Engineer: The target is an ArsR family transcriptional regulator from Salinisphaera.

Target sequence: MPPLTYSQRWTEDRRLVILRVLRDAPDYTANSSILRGLLEEIGHRASRDVIAGDVDWLAEQGLVTVADLAVPGLRMITLTQRGDDVAGGATVLSGVARPSPSA

Starting nanobody, numbered sequentially along the chain: DVQLQASGGGSVQAGGSLRLSCVASQNISGFLILGWYRQVPGSQRERVALIYFDRIEYAGSVEGRFTISRDNAKNSIYLQMNNLKPEDSAVYYCRAINLLSYWGQGTQVTVSS

Predicted starting complex, target first:
């Protein structure tokens, strides 16, 4: 397996952060605007399209579900059981960073 | 509503140390992001240090000199500031973020050369 590039590691970390935000959210759910704001605060500055692509990818893996809201571009994102397992490290999935055991 | 009370600021000479404290009115283990920010008059507040999940991040200008920590039992967040420089003079604000963002009132740090 080829080594991850810096960009690939950054993407995989951003995906893990998305799952961990949802894990701690009420009903495991957050809208995409709030999610983007939290990601930006911790240094994951990415375009709306990049974050939407991450959410779509996570949904394809069965880690989240997505519901469109009436406002264009605003989506409701909910963590699945499989997503919770990946966020906590019980399941390892290529494309998502592993949670740090010490930090 | 969440109240944050920051304290521990003061005047020190360059090279000195201060420890800031921030006490929350609620259990701090329920926040996604805990942090310290600072603001010099006429500038935007800038991030100094954050705790989120099992991670800690610092602004490059303070890394190695400042240490953020928390004590969940005391609902408190701390910033240990060592080897202070005049450039560190600012009002320091603690912040707690879940789906909403809460700010403390700030505490003044003044570092003289």
């Amino acid at each position: 397996m080829p080594p991850l590039t810096y960009s690939q590691r950054w993407t995989e970390d951003r995906r893990l952060v998305i799952l961990r935000v949802l894990r701690d959210a009420p009903d495991y759910t957050a809208n995409s605007s709030i999610l983007r704001g939290l990601l930006e605060e911790i240094g994951h500055r990415a375009s709306r399209d990049v974050i939407a692509g991450d959410v779509d990818w996570l949904a394809e893996q069965g880690l989240v579900t997505v519901a469109d809201l009436a406002v264009p571009g605003l989506r409701m994102i909910t963590l699945t059981q499989r997503g919770d397992d990946v966020a906590g490290g019980a399941t390892v999935l290529s494309g998502v960073a592993r949670p740090s055991p010490s930090a | 509503d969440v109240q944050l009370q920051a304290s521990g600021g003061g005047s020190v000479q360059a090279g000195g140390s201060l420890r800031l404290s921030c006490v929350a009115s609620q259990n701090i283990s329920g926040f996604l992001i805990l942090g310290w920010y600072r603001q010099v008059p006429g500038s935007q507040r800038e991030r100094v240090a954050l705790i989120y999940f099992d991670r800690i991040e610092y602004a490059g200008s303070v890394e190695g000199r400042f240490t953020i920590s928390r004590d969940n039992a005391k609902n408190s967040i701390y910033l240990q500031m060592n080897n202070l420089k005049p450039e560190d003079s600012a009002v320091y604000y603690c912040r707690a973020i879940n789906l909403l963002s809460y700010w403390g009132q700030g505490t003044q740090v003044t570092v003289s050369s």

Analyst: Every structure and outcome here comes from computational prediction rather than measurement.

Engineer: Is the I97→V candidate worth pursuing for binding?

Analyst: No, it is predicted to bind worse, so the starting design remains our reference. I97 in the binder's CDR3 rests against target E41. Valine is one carbon smaller and may fall short of that contact, but the candidate has no reliable placement on the target to confirm this.

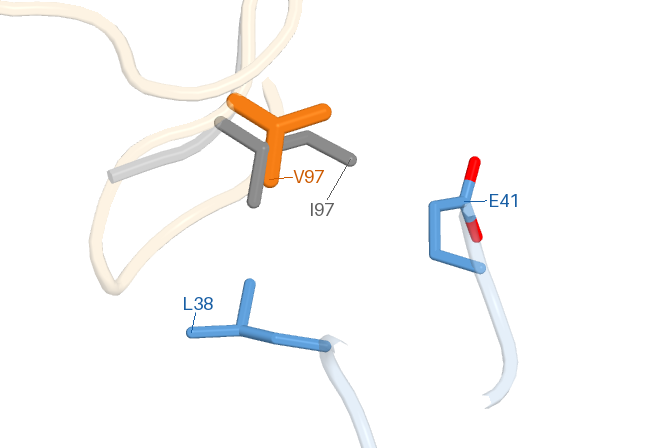
I97→V near target L38 and E41, with the old side chain gray, the new one orange and target residues blue. These views use one predicted model apiece and draw its polar contacts as dashes; the text follows the consensus of the predictions, so the two can differ.

Engineer: Tell me whether D54→Y leaves binding better or worse than the reference.

Analyst: Far worse, as modelled. D54 in CDR2 forms a salt bridge with target R20 and touches target A103. With tyrosine, no dependable complex emerges. The likely cost is replacing the arginine's negatively charged partner with a bulky, neutral ring.

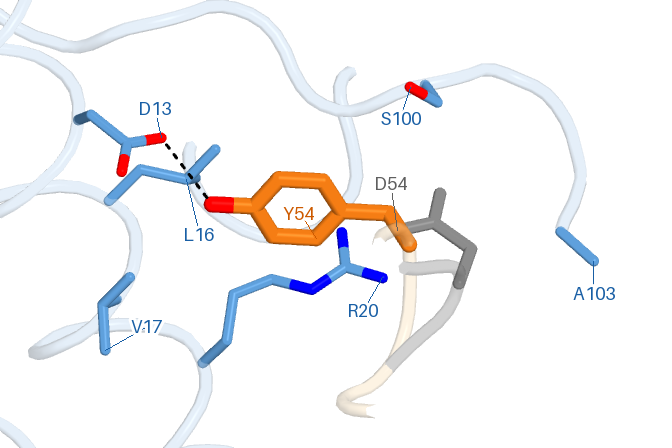
D54→Y with target D13, L16, V17, R20, S100 and A103.

Engineer: Tell me plainly whether Y52→L helps or harms binding.

Analyst: It harms predicted binding badly. Y52 in CDR2 lies against target I42, whereas the leucine candidate cannot be placed with confidence. Leucine is hydrophobic too, so the shape or reach of the flat ring may be what matters.

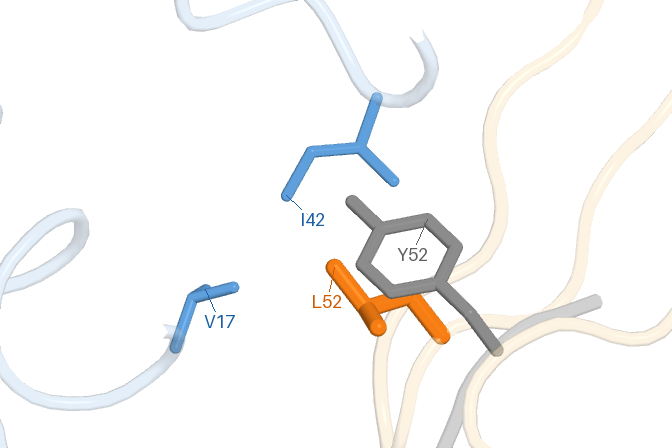
Y52→L beside target V17 and I42.

Engineer: Does G30→S + D54→E compromise binding relative to the reference?

Analyst: No, it's a predicted improvement, and both edits enter the reference. Position 30 in CDR1 makes no consistent target contact as either glycine or serine. Binder E54 keeps the aspartate's salt bridge to target R20 and its contact with target A103. Glutamate carries the same charge on a longer arm, which might ease the pairing, but the contacts don't explain the gain and neither edit can be credited alone.

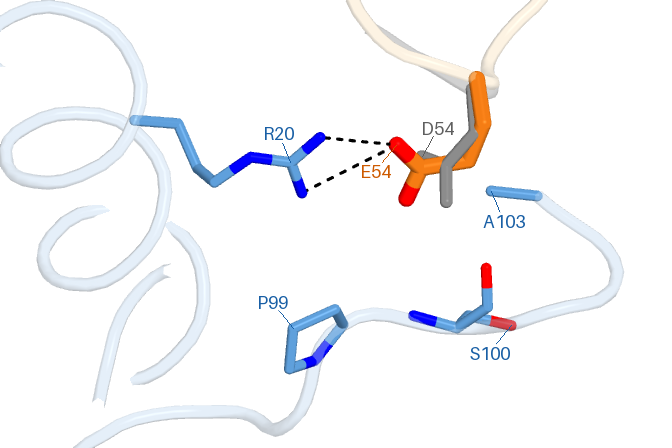
D54→E with target R20, P99, S100 and A103.

Engineer: Is R95→F expected to increase affinity for the target?

Analyst: No, a large decrease is expected. R95 in CDR3 makes a salt bridge with target E41. Phenylalanine offers that carboxylate neither a positive charge nor a hydrogen bond, which may be why the candidate finds no convincing way to dock.

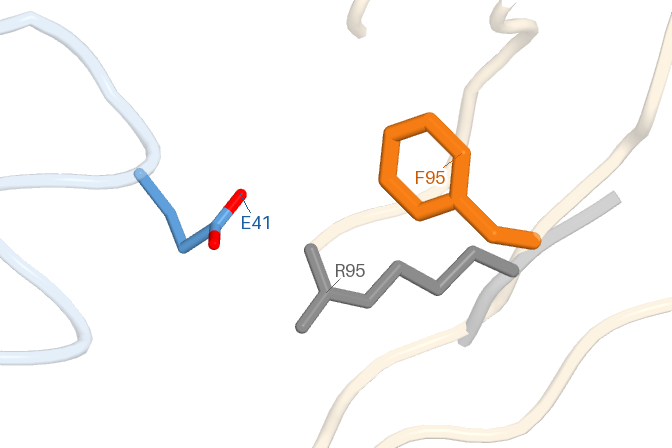
R95→F near target E41.

Engineer: Is R95→I worth pursuing?

Analyst: No, its computed binding is much weaker. Isoleucine cannot form the bridge to target E41 either, and the binder's placement is again uncertain. With an aromatic and an aliphatic replacement both faring poorly, the missing charge is the likely common cause.

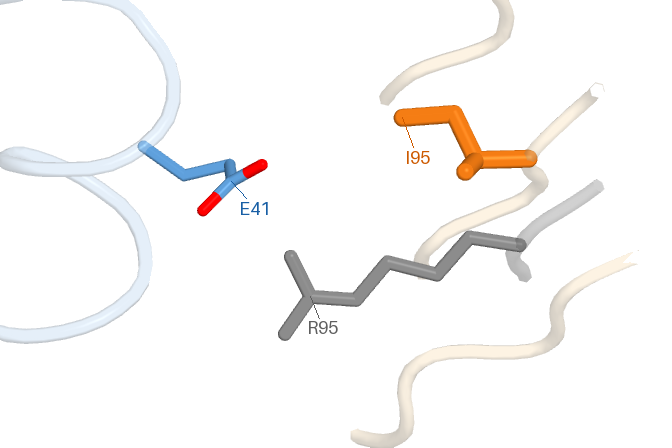
R95→I near target E41.

Engineer: Does Y52→I leave the binder better or worse off than the reference?

Analyst: Much worse off in predicted binding. The tyrosine's contact with target I42 gives way to a complex too uncertain to interpret. Isoleucine branches differently from leucine, yet neither seems able to stand in for the ring.

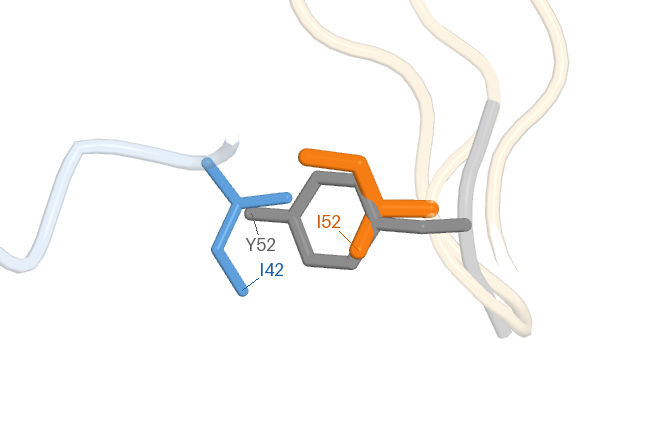
Y52→I near target I42, with the candidate laid onto the earlier design's pose.

Engineer: Plainly, does L32→T help or harm?

Analyst: Neither, really: predicted binding is about equal, and the reference keeps leucine. L32 in CDR1 sits against target V21 and D24, while the smaller, more polar threonine only grazes them. That suggests the leucine's packing contributes little.

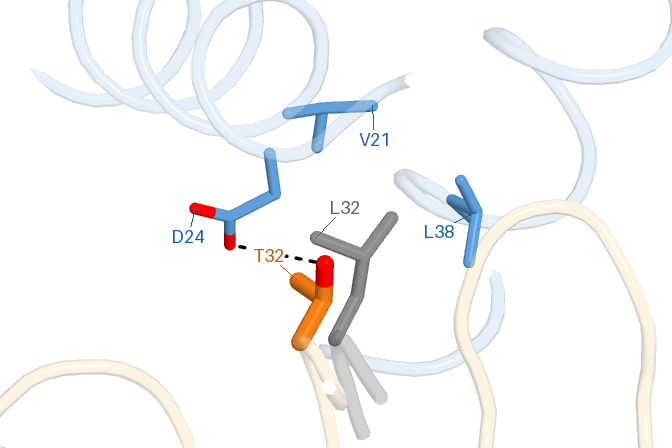
L32→T with target V21, D24 and L38.

Engineer: Does L99→R compromise binding?

Analyst: No, it roughly matches the reference in the prediction, though it isn't carried forward. L99 in CDR3 contacts target P26 and I34, and arginine just brushes the latter. Elsewhere, binder L32 gains contact with target L38 while binder L50 loses target I42. These shifts may offset one another, or position 99 may simply be tolerant.

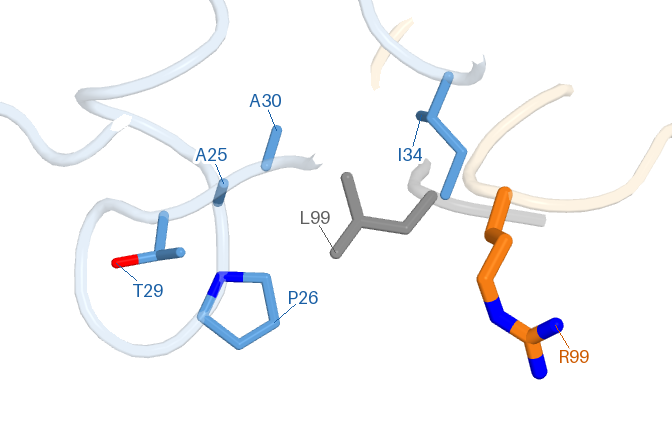
L99→R with target A25, P26, T29, A30 and I34.

Engineer: Is E57→Q expected to increase affinity?

Analyst: Yes, an increase is expected, and this becomes the reference. E57 in CDR2 hardly reaches target I42, but glutamine forms a hydrogen bond to that residue's backbone. The two side chains are similar in size, but the amide is neutral and can donate a hydrogen bond, which plausibly suits a backbone carbonyl better than a carboxylate does.

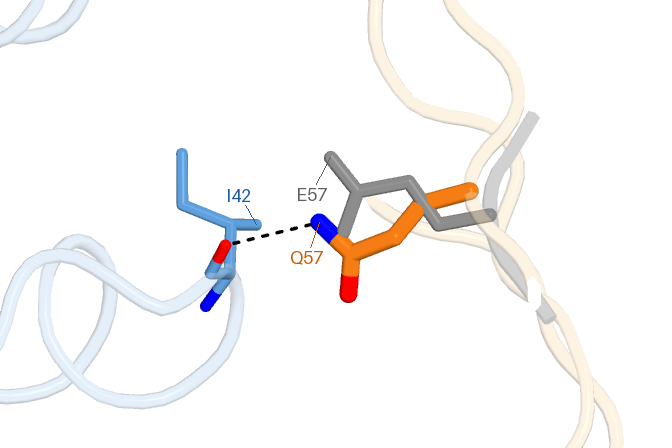
E57→Q beside target I42.

Engineer: Is the L32→F candidate worth pursuing?

Analyst: Yes, it is modelled to bind better and takes over as the reference. Just before this edit, binder L32 leans only on target D24. Phenylalanine spans target V21, D24, A25 and L38, a largely nonpolar patch. That coverage apparently outweighs some costs: binder F53 loses target V17, binder E54 loses a hydrogen bond to the backbone of target S100, and binder R55 comes close to the like-charged target R20.

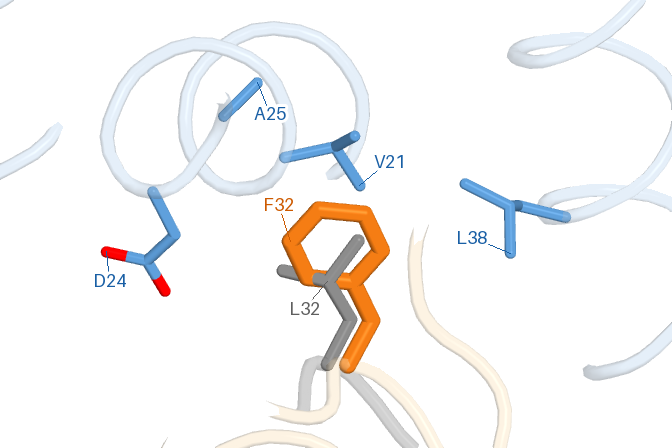
L32→F with target V21, D24, A25 and L38.

Engineer: Tell me whether F32→Y makes binding better or worse.

Analyst: Far worse, by the prediction. Tyrosine keeps target V21, D24 and L38 and adds a hydrogen bond to the V21 backbone, but loses target A25. Binder E54 also regains its bond to target S100, and binder R55 no longer crowds target R20. Most of that looks favorable, so the contacts explain the drop poorly. Perhaps fitting a hydroxyl into this patch, and stripping its water, costs more than the bond returns.

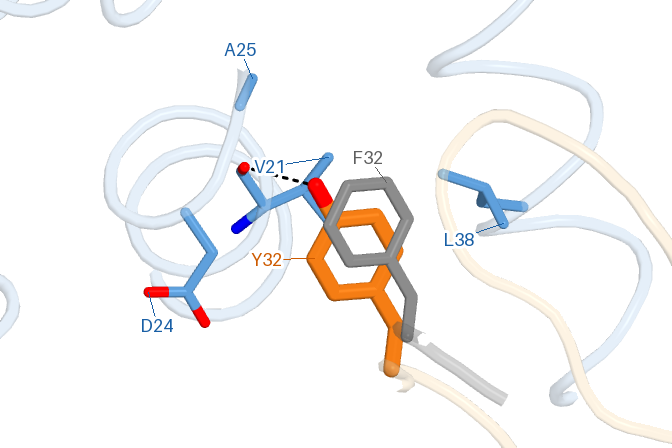
F32→Y with target V21, D24, A25 and L38.

Engineer: On the current reference, does Y52→L help or harm?

Analyst: It again harms computed binding severely. This time leucine is seen touching target I42, as tyrosine does, but binder L50 loses its own contact there. Binder E54 gains target A103 and binder R55 moves clear of target R20, without rescuing the candidate. Merely reaching target I42 seems insufficient for position 52.

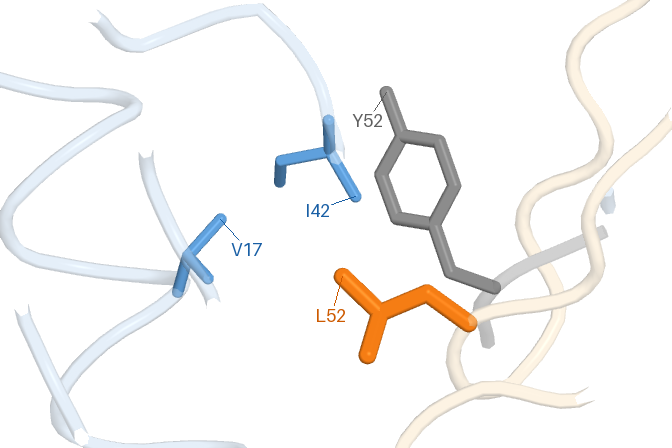
Y52→L with target V17 and I42.

Engineer: Does F32→I compromise binding relative to the reference?

Analyst: No, predicted binding improves, so the reference now carries I32. Isoleucine holds target V21, D24 and A25 while giving up L38. Binder F53 recovers target V17, and the close approach of binder R55 to target R20 disappears, although binder L50 loses target I42. A compact hydrophobic side chain may cover enough of the patch while letting CDR2 sit more comfortably.

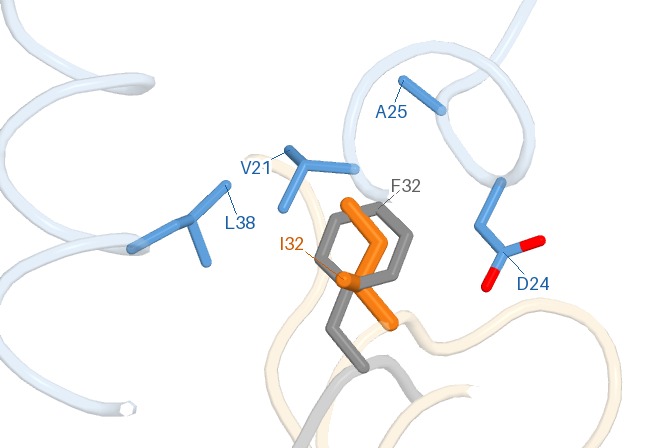
F32→I with target V21, D24, A25 and L38.

Engineer: Should we expect higher affinity from I33→H?

Analyst: No, expect a steep fall. I33 in CDR1 nestles against target E41 and I42, and the histidine candidate has no trustworthy bound arrangement. A flat, polar ring is probably a poor substitute for a branched hydrocarbon against this stretch of helix.

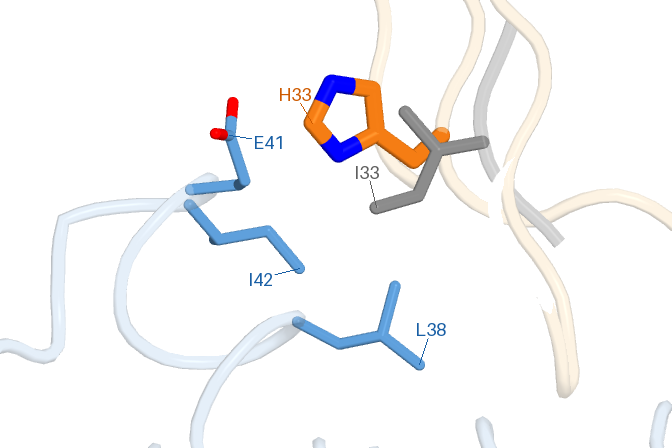
I33→H near target L38, E41 and I42.

Engineer: Is I32→Q worth pursuing for binding?

Analyst: No, it is predicted to bind far more weakly. Glutamine still touches target V21 and D24 and hydrogen bonds to the V21 backbone, but loses target A25, just as tyrosine does. Since little threonine matches leucine, the trouble may lie in longer side chains pushing a polar group into the patch.

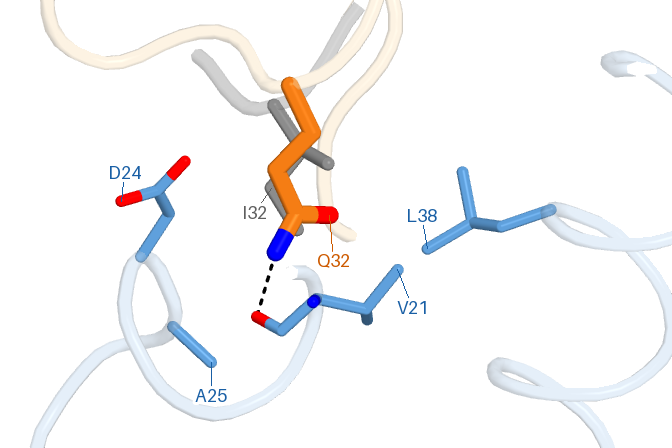
I32→Q with target V21, D24, A25 and L38.

Engineer: Is binding better or worse with R55→Y?

Analyst: Much worse, as computed. R55 in CDR2 forms a salt bridge with target D13, whereas tyrosine lies against target S100 instead. Binder L50 regains target I42, but binder I32 slips off target A25. The new packing appears to be a poor exchange for the charge pair.

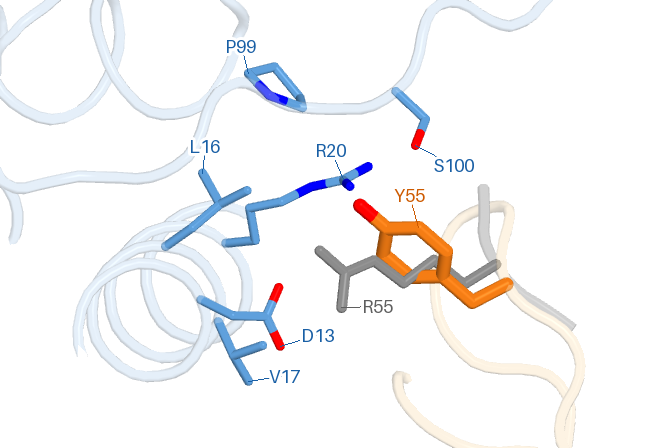
R55→Y with target D13, L16, V17, R20, P99 and S100.

Engineer: Tell me plainly whether F53→G + R95→Y helps or harms.

Analyst: It greatly harms predicted binding, and the complex is left ill defined. Glycine removes the CDR2 ring that covers target V17, R20 and V21, while tyrosine removes the charge paired with target E41. The other edits at binder position 95 suggest that losing arginine could be enough, so the cost of losing F53 cannot be separated out.

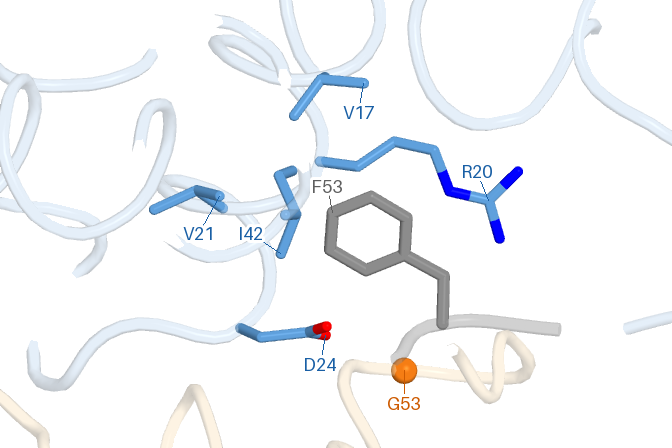
F53→G with target V17, R20, V21, D24 and I42.

Engineer: Does I32→W + Y52→W compromise binding?

Analyst: Yes, modelled binding suffers heavily. Binder W32 keeps target V21, D24 and A25 and adds L38. Binder W52 keeps target I42 and adds V17, which binder F53 loses. The large rings may crowd their neighbors despite touching more of the target, but neither edit can be blamed alone.

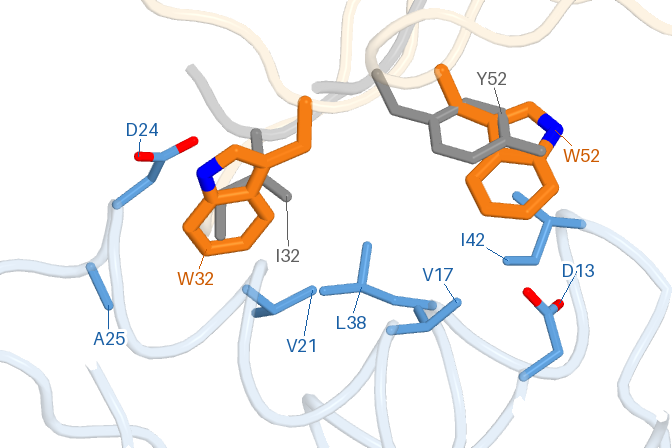
I32→W + Y52→W with target D13, V17, V21, D24, A25, L38 and I42.

Engineer: Which design comes out best overall?

Analyst: The reference carrying G30→S + L32→I + D54→E + E57→Q. It is predicted to bind far better than the starting nanobody, with a confidently modelled interface.

Its sequence: DVQLQASGGGSVQAGGSLRLSCVASQNISSFIILGWYRQVPGSQRERVALIYFERIQYAGSVEGRFTISRDNAKNSIYLQMNNLKPEDSAVYYCRAINLLSYWGQGTQVTVSS

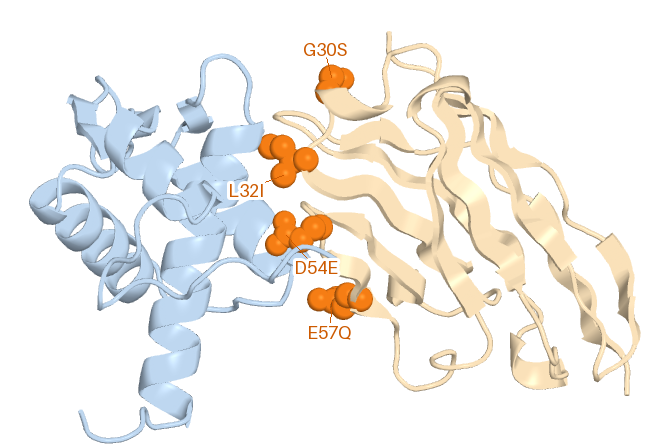
The whole final complex, with the target pale blue, the binder pale orange and side chains that differ from the start as orange spheres.

Engineer: What does this target want from a binder?

Analyst: The predictions favor complementary charges along its helices: binder R95 for target E41, binder R55 for target D13, and an acidic residue at binder position 54 for target R20.

They also favor well-shaped nonpolar packing. That means isoleucine at binder position 32 against target V21, D24 and A25, isoleucine at 33 against target E41 and I42, tyrosine at 52 against target I42, and isoleucine over valine at 97 against target L38 and E41. Binder F53 covers target V17, R20 and V21, though it is never edited alone. Binder L99, against target P26 and I34, appears more forgiving.

For hydrogen bonding, glutamine is preferred to glutamate at binder position 57, facing the backbone of target I42. The binder's framework residues Y37 and R47 also bond to target E41, the latter to its backbone, but their importance is untested.

The predictions argue against removing the paired charges, swapping binder Y52 for an aliphatic residue, putting histidine at 33, or installing tryptophans at both 32 and 52. They also disfavor longer polar side chains at binder position 32, even when those gain a hydrogen bond.